Editing a minibinder against acyl carrier protein

The target is a eukaryotic acyl carrier protein, from the family that carries growing acyl chains during fatty acid synthesis. Its site is a mostly helical surface where hydrophobic side chains lie among many acidic ones. The binder is a helical miniprotein of 63 residues.

Target sequence: MDDRSTLRVETDDGNAGRATTQSACRAYGAGFLNEDEVTARVVSVVKNFAKVDASKVTATSAFAGDLGLDSLDTVEVVMAMEEEFAVEIPDAEADKIQSIPEAVSYLAANPNAK

Starting binder: SPIDDFVDEIERALEQAGPDDFEDAVEVVREIIRRFGVEFSRDLFKALYRILKEYKRKLKAKR

All structures and effects described here are model predictions, plausible but untested by measurement.

At the start, binder helix 2 lies against target Leu72, Asp73 and Glu76, while helix 3 covers target Val75, Val78 and Met79 and reaches Glu82, Glu83 and Asp95. Each step edits the current lead, the best binder so far.

1. Val29→Tyr, Leu48→Tyr and Tyr49→Leu. Binder Val29 and Leu48 rest on target Leu72. Tyr49 covers target Val75, Val78, Met79, Asp91 and Ala94, and hydrogen-bonds to Glu82 and the Ile89 backbone. Against the current lead, the variant is predicted to be a far poorer binder. No reliable pose emerges. Two new rings may crowd Leu72, while leucine cannot supply the hydrogen bonds of Tyr49.

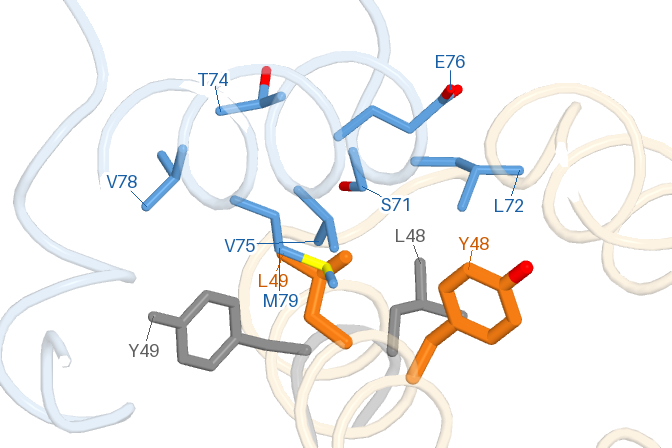
Tyr49→Leu and Leu48→Tyr laid onto the earlier pose near target Leu72, Val75 and Met79, with old side chains gray, new ones orange and target residues blue. Throughout, dashed lines are the polar contacts of just the one model drawn; the text follows the consensus of the predictions, so the two can differ.

2. Phe45→His and Leu52→Arg, both in helix 3. Phe45 sits against target Thr74, Val75, Ala94 and Asp95, and Leu52 against Met79. The model suggests that these edits leave affinity much lower than before. It cannot place the binder with confidence, plausibly because polar groups are costly to bury against Val75 and Met79.

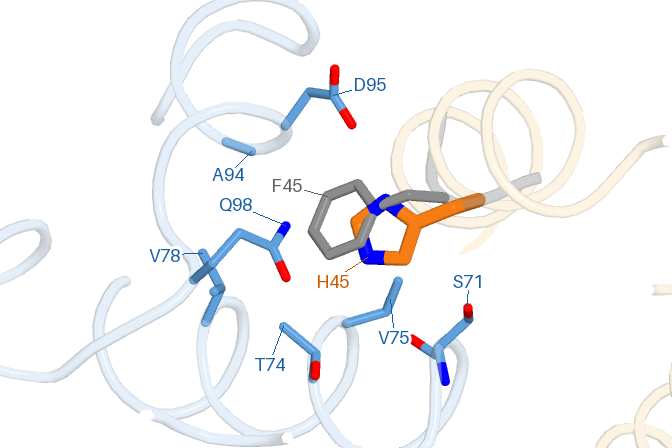
Phe45→His beside target Thr74, Val75, Ala94 and Asp95.

3. Val26→Asn, Arg30→Asp and Lys56→Asn. Val26 touches target Leu72 and Glu76, Arg30 forms salt bridges with Asp73 and Glu76, and Lys56 lies on Met79 and pairs with Glu83. In summary, the prediction is a large setback. The pose is uncertain, but removing two positive charges and adding a negative one probably suits this acidic surface poorly.

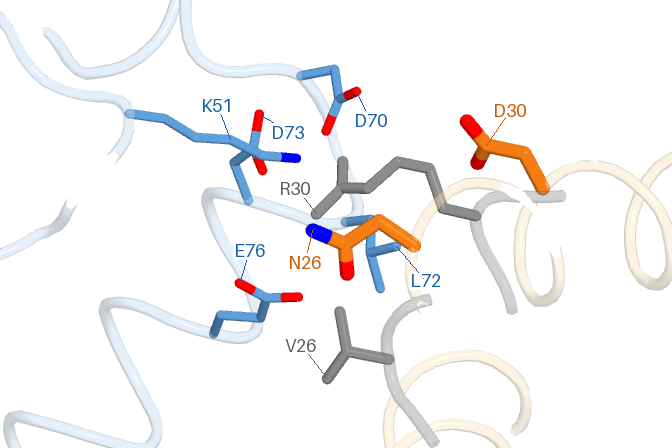
Arg30→Asp and Val26→Asn near target Leu72, Asp73 and Glu76.

4. Leu44→Phe, Phe45→Met and Lys56→Gln, all in helix 3. Leu44 has no steady target contact, Phe45 covers the patch around target Val75 and Ala94, and Lys56 meets Met79 and Glu83. Applied to this binder, the edits are predicted to be strongly detrimental. There is no dependable pose to inspect, though losing both a flat ring and a salt bridge is a likely cost.

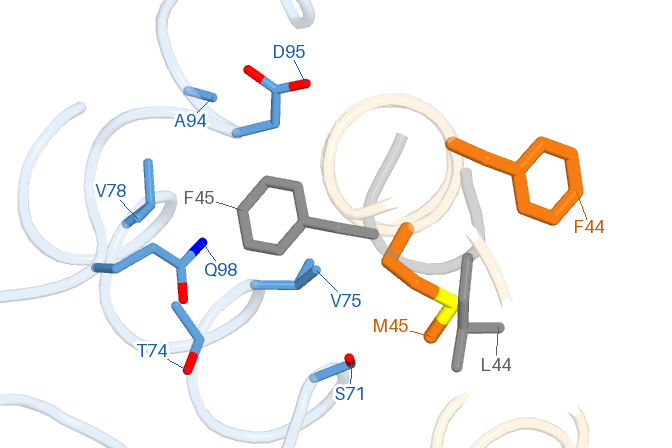
Phe45→Met and Leu44→Phe laid onto the earlier pose, with target Thr74, Val75 and Ala94.

5. Arg42→Asn, Lys46→Arg and Tyr49→Trp. Arg42 pairs with target Asp95, Lys46 leans on it, and Tyr49 bonds to Glu82 and Ile89. Predicted affinity is about flat, so the lead stays. Trp49 covers much the same surface and keeps the Ile89 backbone bond, though not the bond to Glu82. Asn42 only grazes the target and binder Lys56 leaves Met79, but Arg46 takes over the Asp95 salt bridge, so gains and losses may cancel.

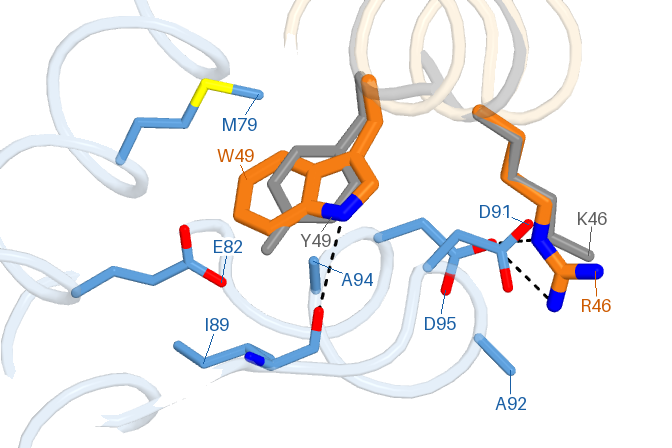
Tyr49→Trp and Lys46→Arg with target Glu82, Ile89 and Asp95.

6. Arg30→Val and Tyr49→Gly. Arg30 bridges to target Asp73 and Glu76, and Tyr49 spans the surface between Met79 and Ala94. Compared with the current lead, this is predicted to be a much weaker binder, and it finds no convincing pose. Glycine presumably leaves a cavity and loosens helix 3, while valine cannot pair with acids.

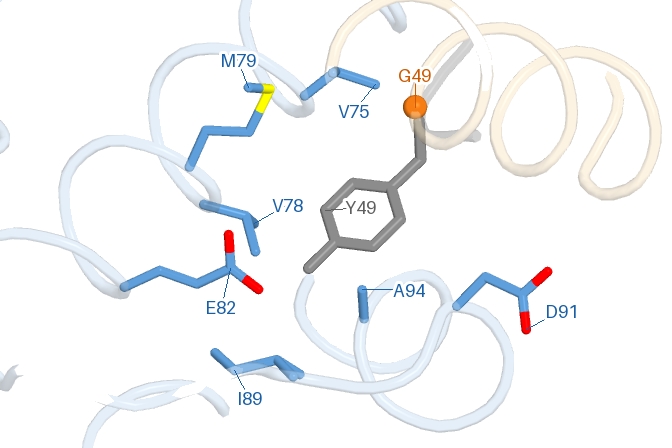
Tyr49→Gly laid onto the earlier pose, facing target Val78, Met79, Glu82 and Ile89.

7. Val29→Ile, Phe40→Asp and Lys46→Tyr. Val29 touches target Leu72, Phe40 in the loop touches Ser71, and Lys46 touches Asp95. The model suggests that affinity stays about where it was, and the edits are not kept. Ile29 still meets Leu72, Asp40 hydrogen-bonds to the side chain and backbone of Ser71, and Tyr46 lies on Asp91 and Asp95. Each position retains its partner, which may explain the tolerance.

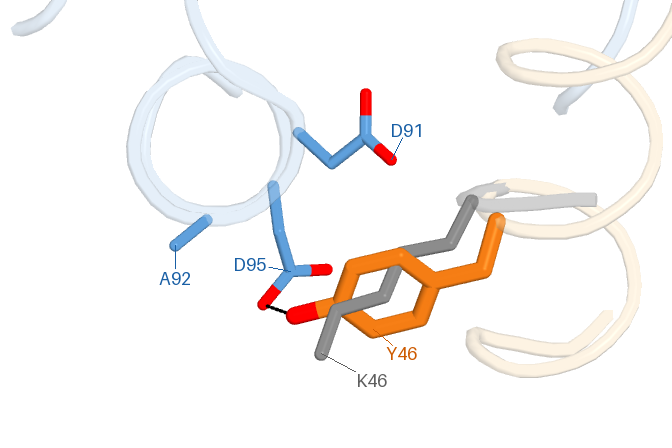
Lys46→Tyr beside target Asp91, Ala92 and Asp95.

8. Arg42→Ser and Lys60→Arg, at opposite ends of helix 3. Arg42 has a salt bridge with target Asp95, and Lys60 has no lasting contact. The computed result is an improvement, and this variant becomes the current lead. Ser42 holds Asp95 through a hydrogen bond, and Arg60 gains a salt bridge with target Glu83. The pair may help by anchoring both ends of the helix.

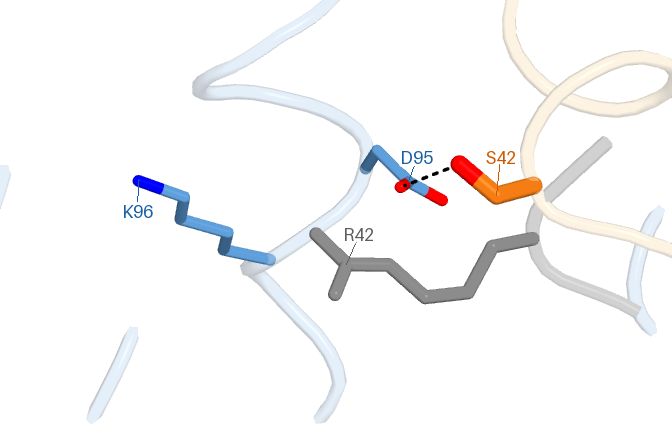
Arg42→Ser with target Asp95 and Lys96.

9. Ile33→Lys, Tyr49→Phe and Leu52→Ile. Ile33 rests on target Leu72, Tyr49 bonds to Glu82 and Ile89, and Leu52 rests on Met79. These edits are predicted to be very harmful to binding. Lys33 leaves Leu72 for a salt bridge with target Asp70, Phe49 keeps the packing without either hydrogen bond, and Ile52 still meets Met79. The new charge pair apparently cannot repay what is lost.

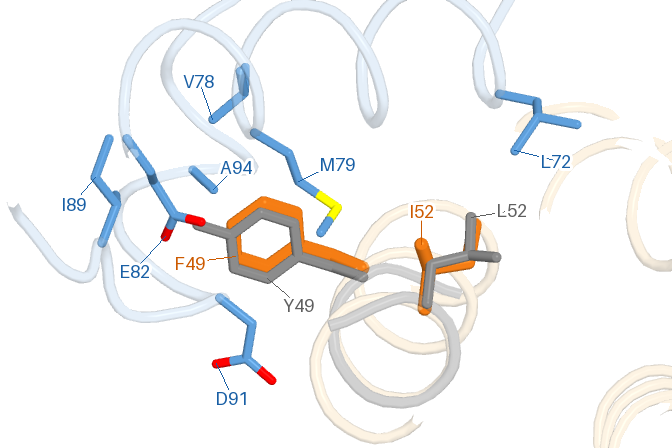
Tyr49→Phe and Leu52→Ile near target Met79, Glu82 and Ile89.

10. Phe40→Gln and Tyr49→Lys. Phe40 touches target Ser71, and Tyr49 covers the patch around Val78 and Met79. Predicted affinity is sharply down. Gln40 hydrogen-bonds to Ser71, while Lys49 pairs with target Asp95 and retains only Val75 of the old contacts. The pose shifts, and binder Val26, Ser42 and Phe45 each lose a contact. A flexible, charged chain probably cannot seat the helix as the ring does.

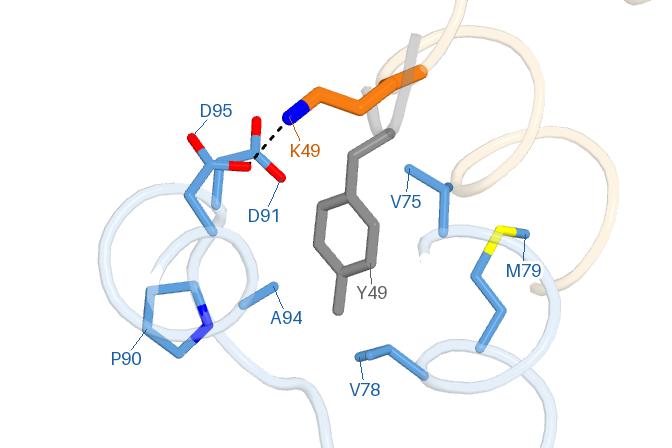
Tyr49→Lys with target Val75, Val78, Met79 and Asp95.

11. Phe45→His and Tyr49→Phe. Phe45 contacts target Thr74, Val75, Ala94 and Asp95, and Tyr49 bonds to Glu82 and Ile89. Against the current lead, the pair is predicted to give a poorer binder. His45 touches only Val75, and Phe49 packs broadly without hydrogen bonds; either could account for the decline. It is milder than in steps 2 and 9, which hints that the other edits there, at positions 33 and 52, add to the damage.

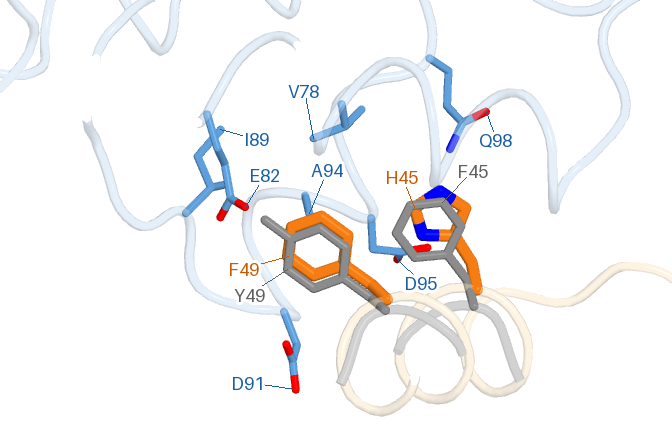
Tyr49→Phe and Phe45→His near target Glu82, Ile89, Ala94 and Asp95.

12. Phe22→Ile, Glu23→Ser and Phe40→Val. In helix 2, Phe22 touches target Met79 and Glu23 has no steady partner; Phe40 meets Ser71. The model suggests higher affinity than before, and all three edits carry forward. Ile22 and Val40 keep those contacts, and Ser23 hydrogen-bonds to target Glu76, which Arg30 releases. Binder Glu27, Arg50 and Lys53 gain contacts with target Lys51, Asp91 and the Ile89 backbone, respectively. Removing an acid near Glu76 may ease repulsion, but no edit is isolated.

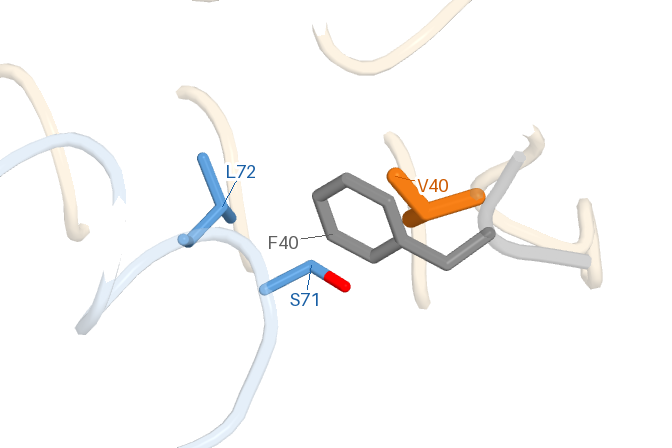
Phe40→Val beside target Ser71 and Leu72.

13. Arg30→Tyr and Phe45→Ser. Arg30 now pairs with target Asp70 and Asp73 and lies on Leu72, close to the like charge of target Lys51. Phe45 covers Val75 and its neighbours. The prediction amounts to a major setback. Tyr30 hydrogen-bonds to Lys51, Asp70 and Asp73, and Ser45 to target Ser71, while binder Glu27, Ile33 and Val40 lose contacts. These hydrogen bonds seem a poor exchange for salt bridges and aromatic packing.

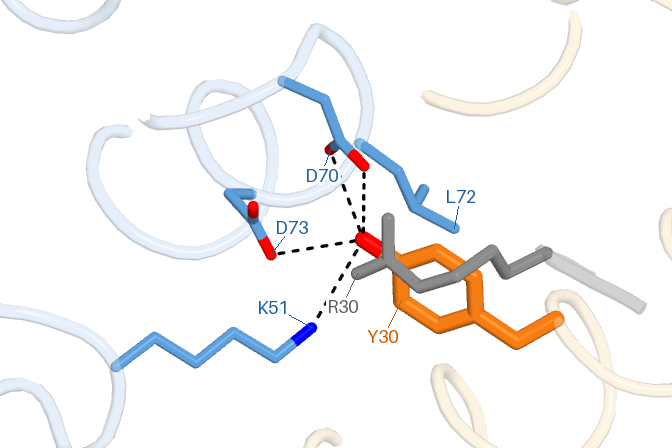
Arg30→Tyr among target Lys51, Asp70, Leu72 and Asp73.

14. Asp8→Arg and Lys56→Arg. Asp8, in helix 1, has no steady target contact, while Lys56 lies on target Met79 and pairs with Glu83. Applied to this binder, the edits are predicted to be beneficial, and both join the lead. Arg56 bridges to both Glu82 and Glu83 and hydrogen-bonds to the Met79 backbone, probably because its broad guanidinium group can serve several partners. Arg8 finds no steady partner, but may contribute through overall charge.

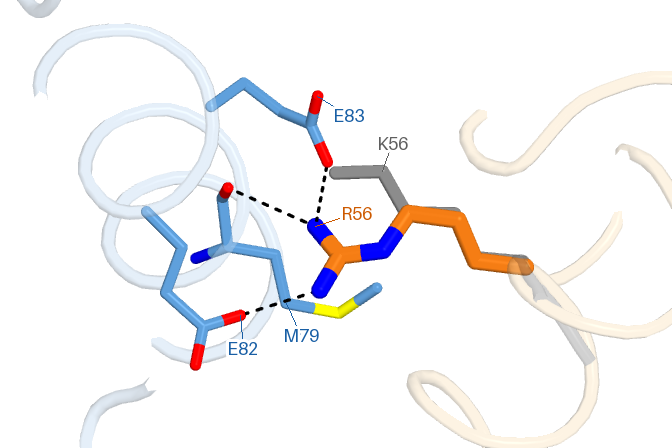
Lys56→Arg with target Met79, Glu82 and Glu83.

15. Ile51→Val and Glu54→Arg. Both sit in binder helix 3, and neither regularly touches the target. Computed affinity is essentially flat, and the lead is unchanged. The new residues also stay out of the interface, so extra positive charge does not appear to help automatically.

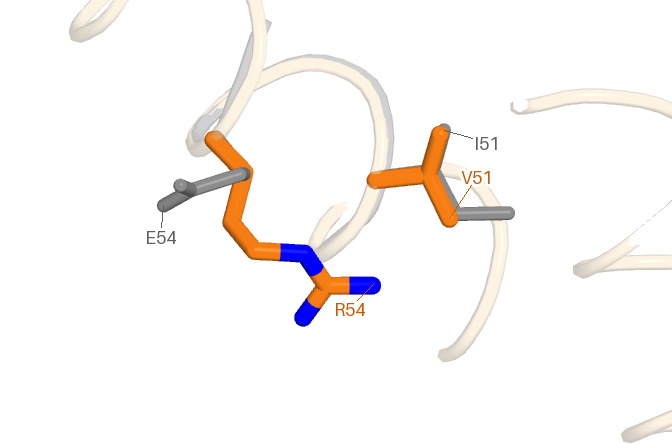
Ile51→Val and Glu54→Arg, with no target residue near enough to draw.

16. Val29→Ile, Lys46→Tyr and Leu52→Met. Val29 touches target Leu72, Lys46 touches Asp91 and Asp95, and Leu52 touches Met79. Next to the current lead, the variant is predicted to bind far more weakly. Ile29 keeps Leu72, Tyr46 keeps only Asp91, and Met52 extends to target Val75, while binder Ile33, Ser42 and Tyr49 each lose a contact. The first two edits are tolerated in step 7, so suspicion falls on Met52, although the surrounding sequence differs.

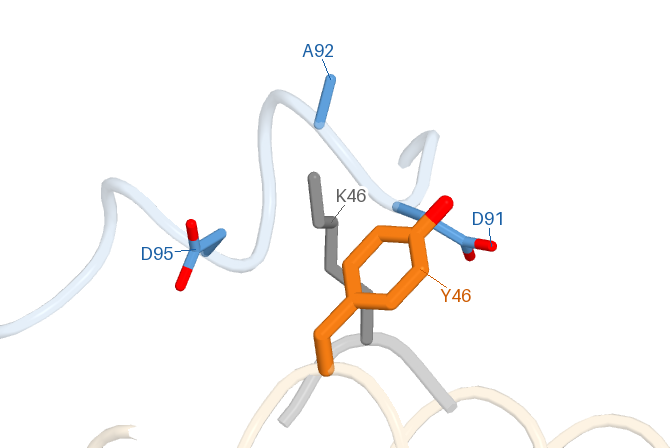
Lys46→Tyr near target Asp91, Ala92 and Asp95.

17. Val29→Trp and Arg56→His. Val29 rests on target Leu72, and Arg56 engages Met79, Glu82 and Glu83. The model puts affinity far lower than before. His56 hydrogen-bonds to Glu83 but forms neither salt bridge. Trp29 still meets Leu72, while binder Leu48 loses it. Lost charge pairing and crowding around Leu72 are both plausible causes.

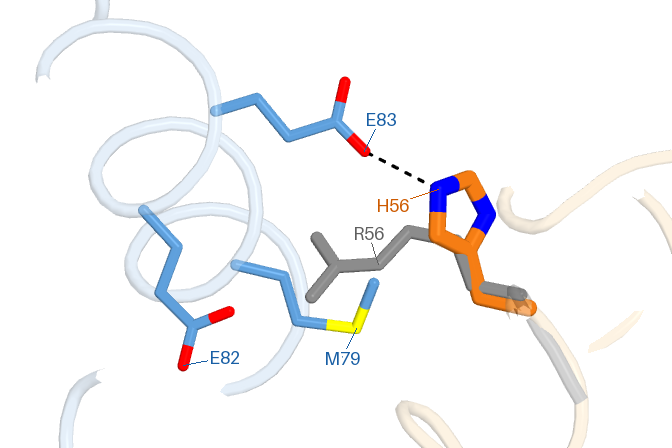
Arg56→His with target Met79, Glu82 and Glu83.

18. Tyr49→Arg and Lys53→Asn. Tyr49 covers the patch around target Val78 and Met79, Lys53 pairs with Glu82 and Glu88, and both bond to the Ile89 backbone. Overall, a large setback is predicted. Arg49 keeps the backbone bond and bridges to target Glu82 and Asp91, but leaves Val78 and Met79. Asn53 scarcely reaches the target. The new salt bridges apparently cannot replace the ring's packing together with the contacts of Lys53.

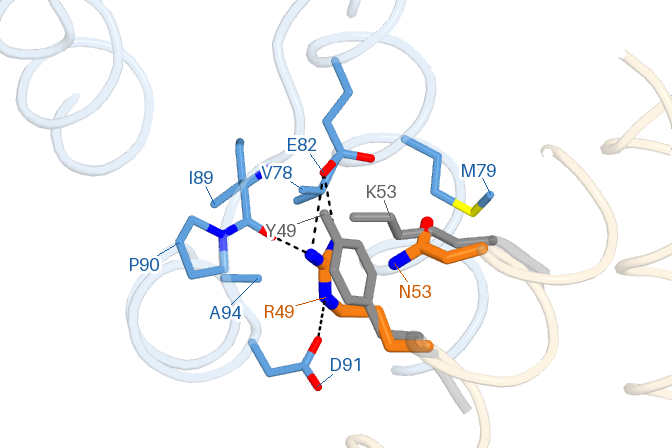
Tyr49→Arg and Lys53→Asn near target Met79, Glu82, Ile89 and Asp91.

The best design is the lead from step 14. It carries Arg42→Ser and Lys60→Arg from step 8, Phe22→Ile, Glu23→Ser and Phe40→Val from step 12, and finally Asp8→Arg and Lys56→Arg. It is predicted to bind far better than the starting binder, and its interface is modelled with confidence.

Final binder: SPIDDFVREIERALEQAGPDDISDAVEVVREIIRRFGVEVSSDLFKALYRILKEYRRKLRAKR

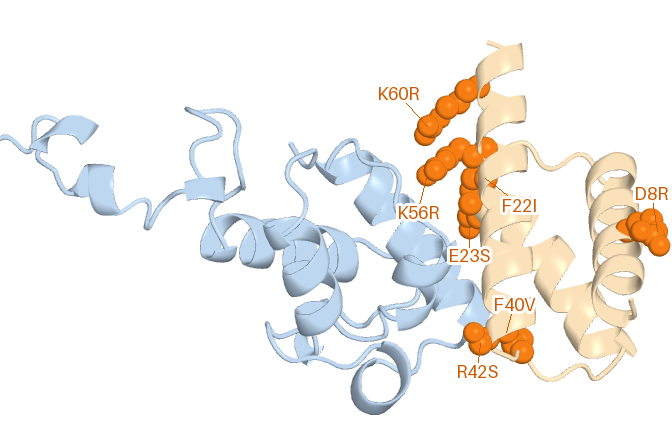
The final complex, with the target pale blue, the binder pale orange and side chains that differ from the start as orange spheres.

For this target, the predictions favor a hydrophobic center bordered by long, basic side chains. The center rests on binder Phe45, over target Val75 and Ala94, and on position 49, which appears to need an aromatic ring that also donates a hydrogen bond to the target's Ile89 backbone. Tyrosine serves there, and tryptophan is tolerated in one combination. Aliphatic residues at binder positions 26, 29, 33 and 48 surround target Leu72, while Ile22 and Leu52 cover target Met79.

At the border, the predictions favor Arg30 facing target Asp70 and Asp73, and Lys53, Arg56 and Arg60 facing the cluster of target Glu82, Glu83 and Glu88. Binder Glu27 complements target Lys51, and positions 40 and 42 accept smaller residues.

Because the edits come in groups, what to avoid is an inference. The predicted losses argue against replacing Phe45 or Leu52, removing the ring or hydrogen-bond donor at 49, placing a bulky aromatic at 29, and giving up positive charge at 30, 53 or 56.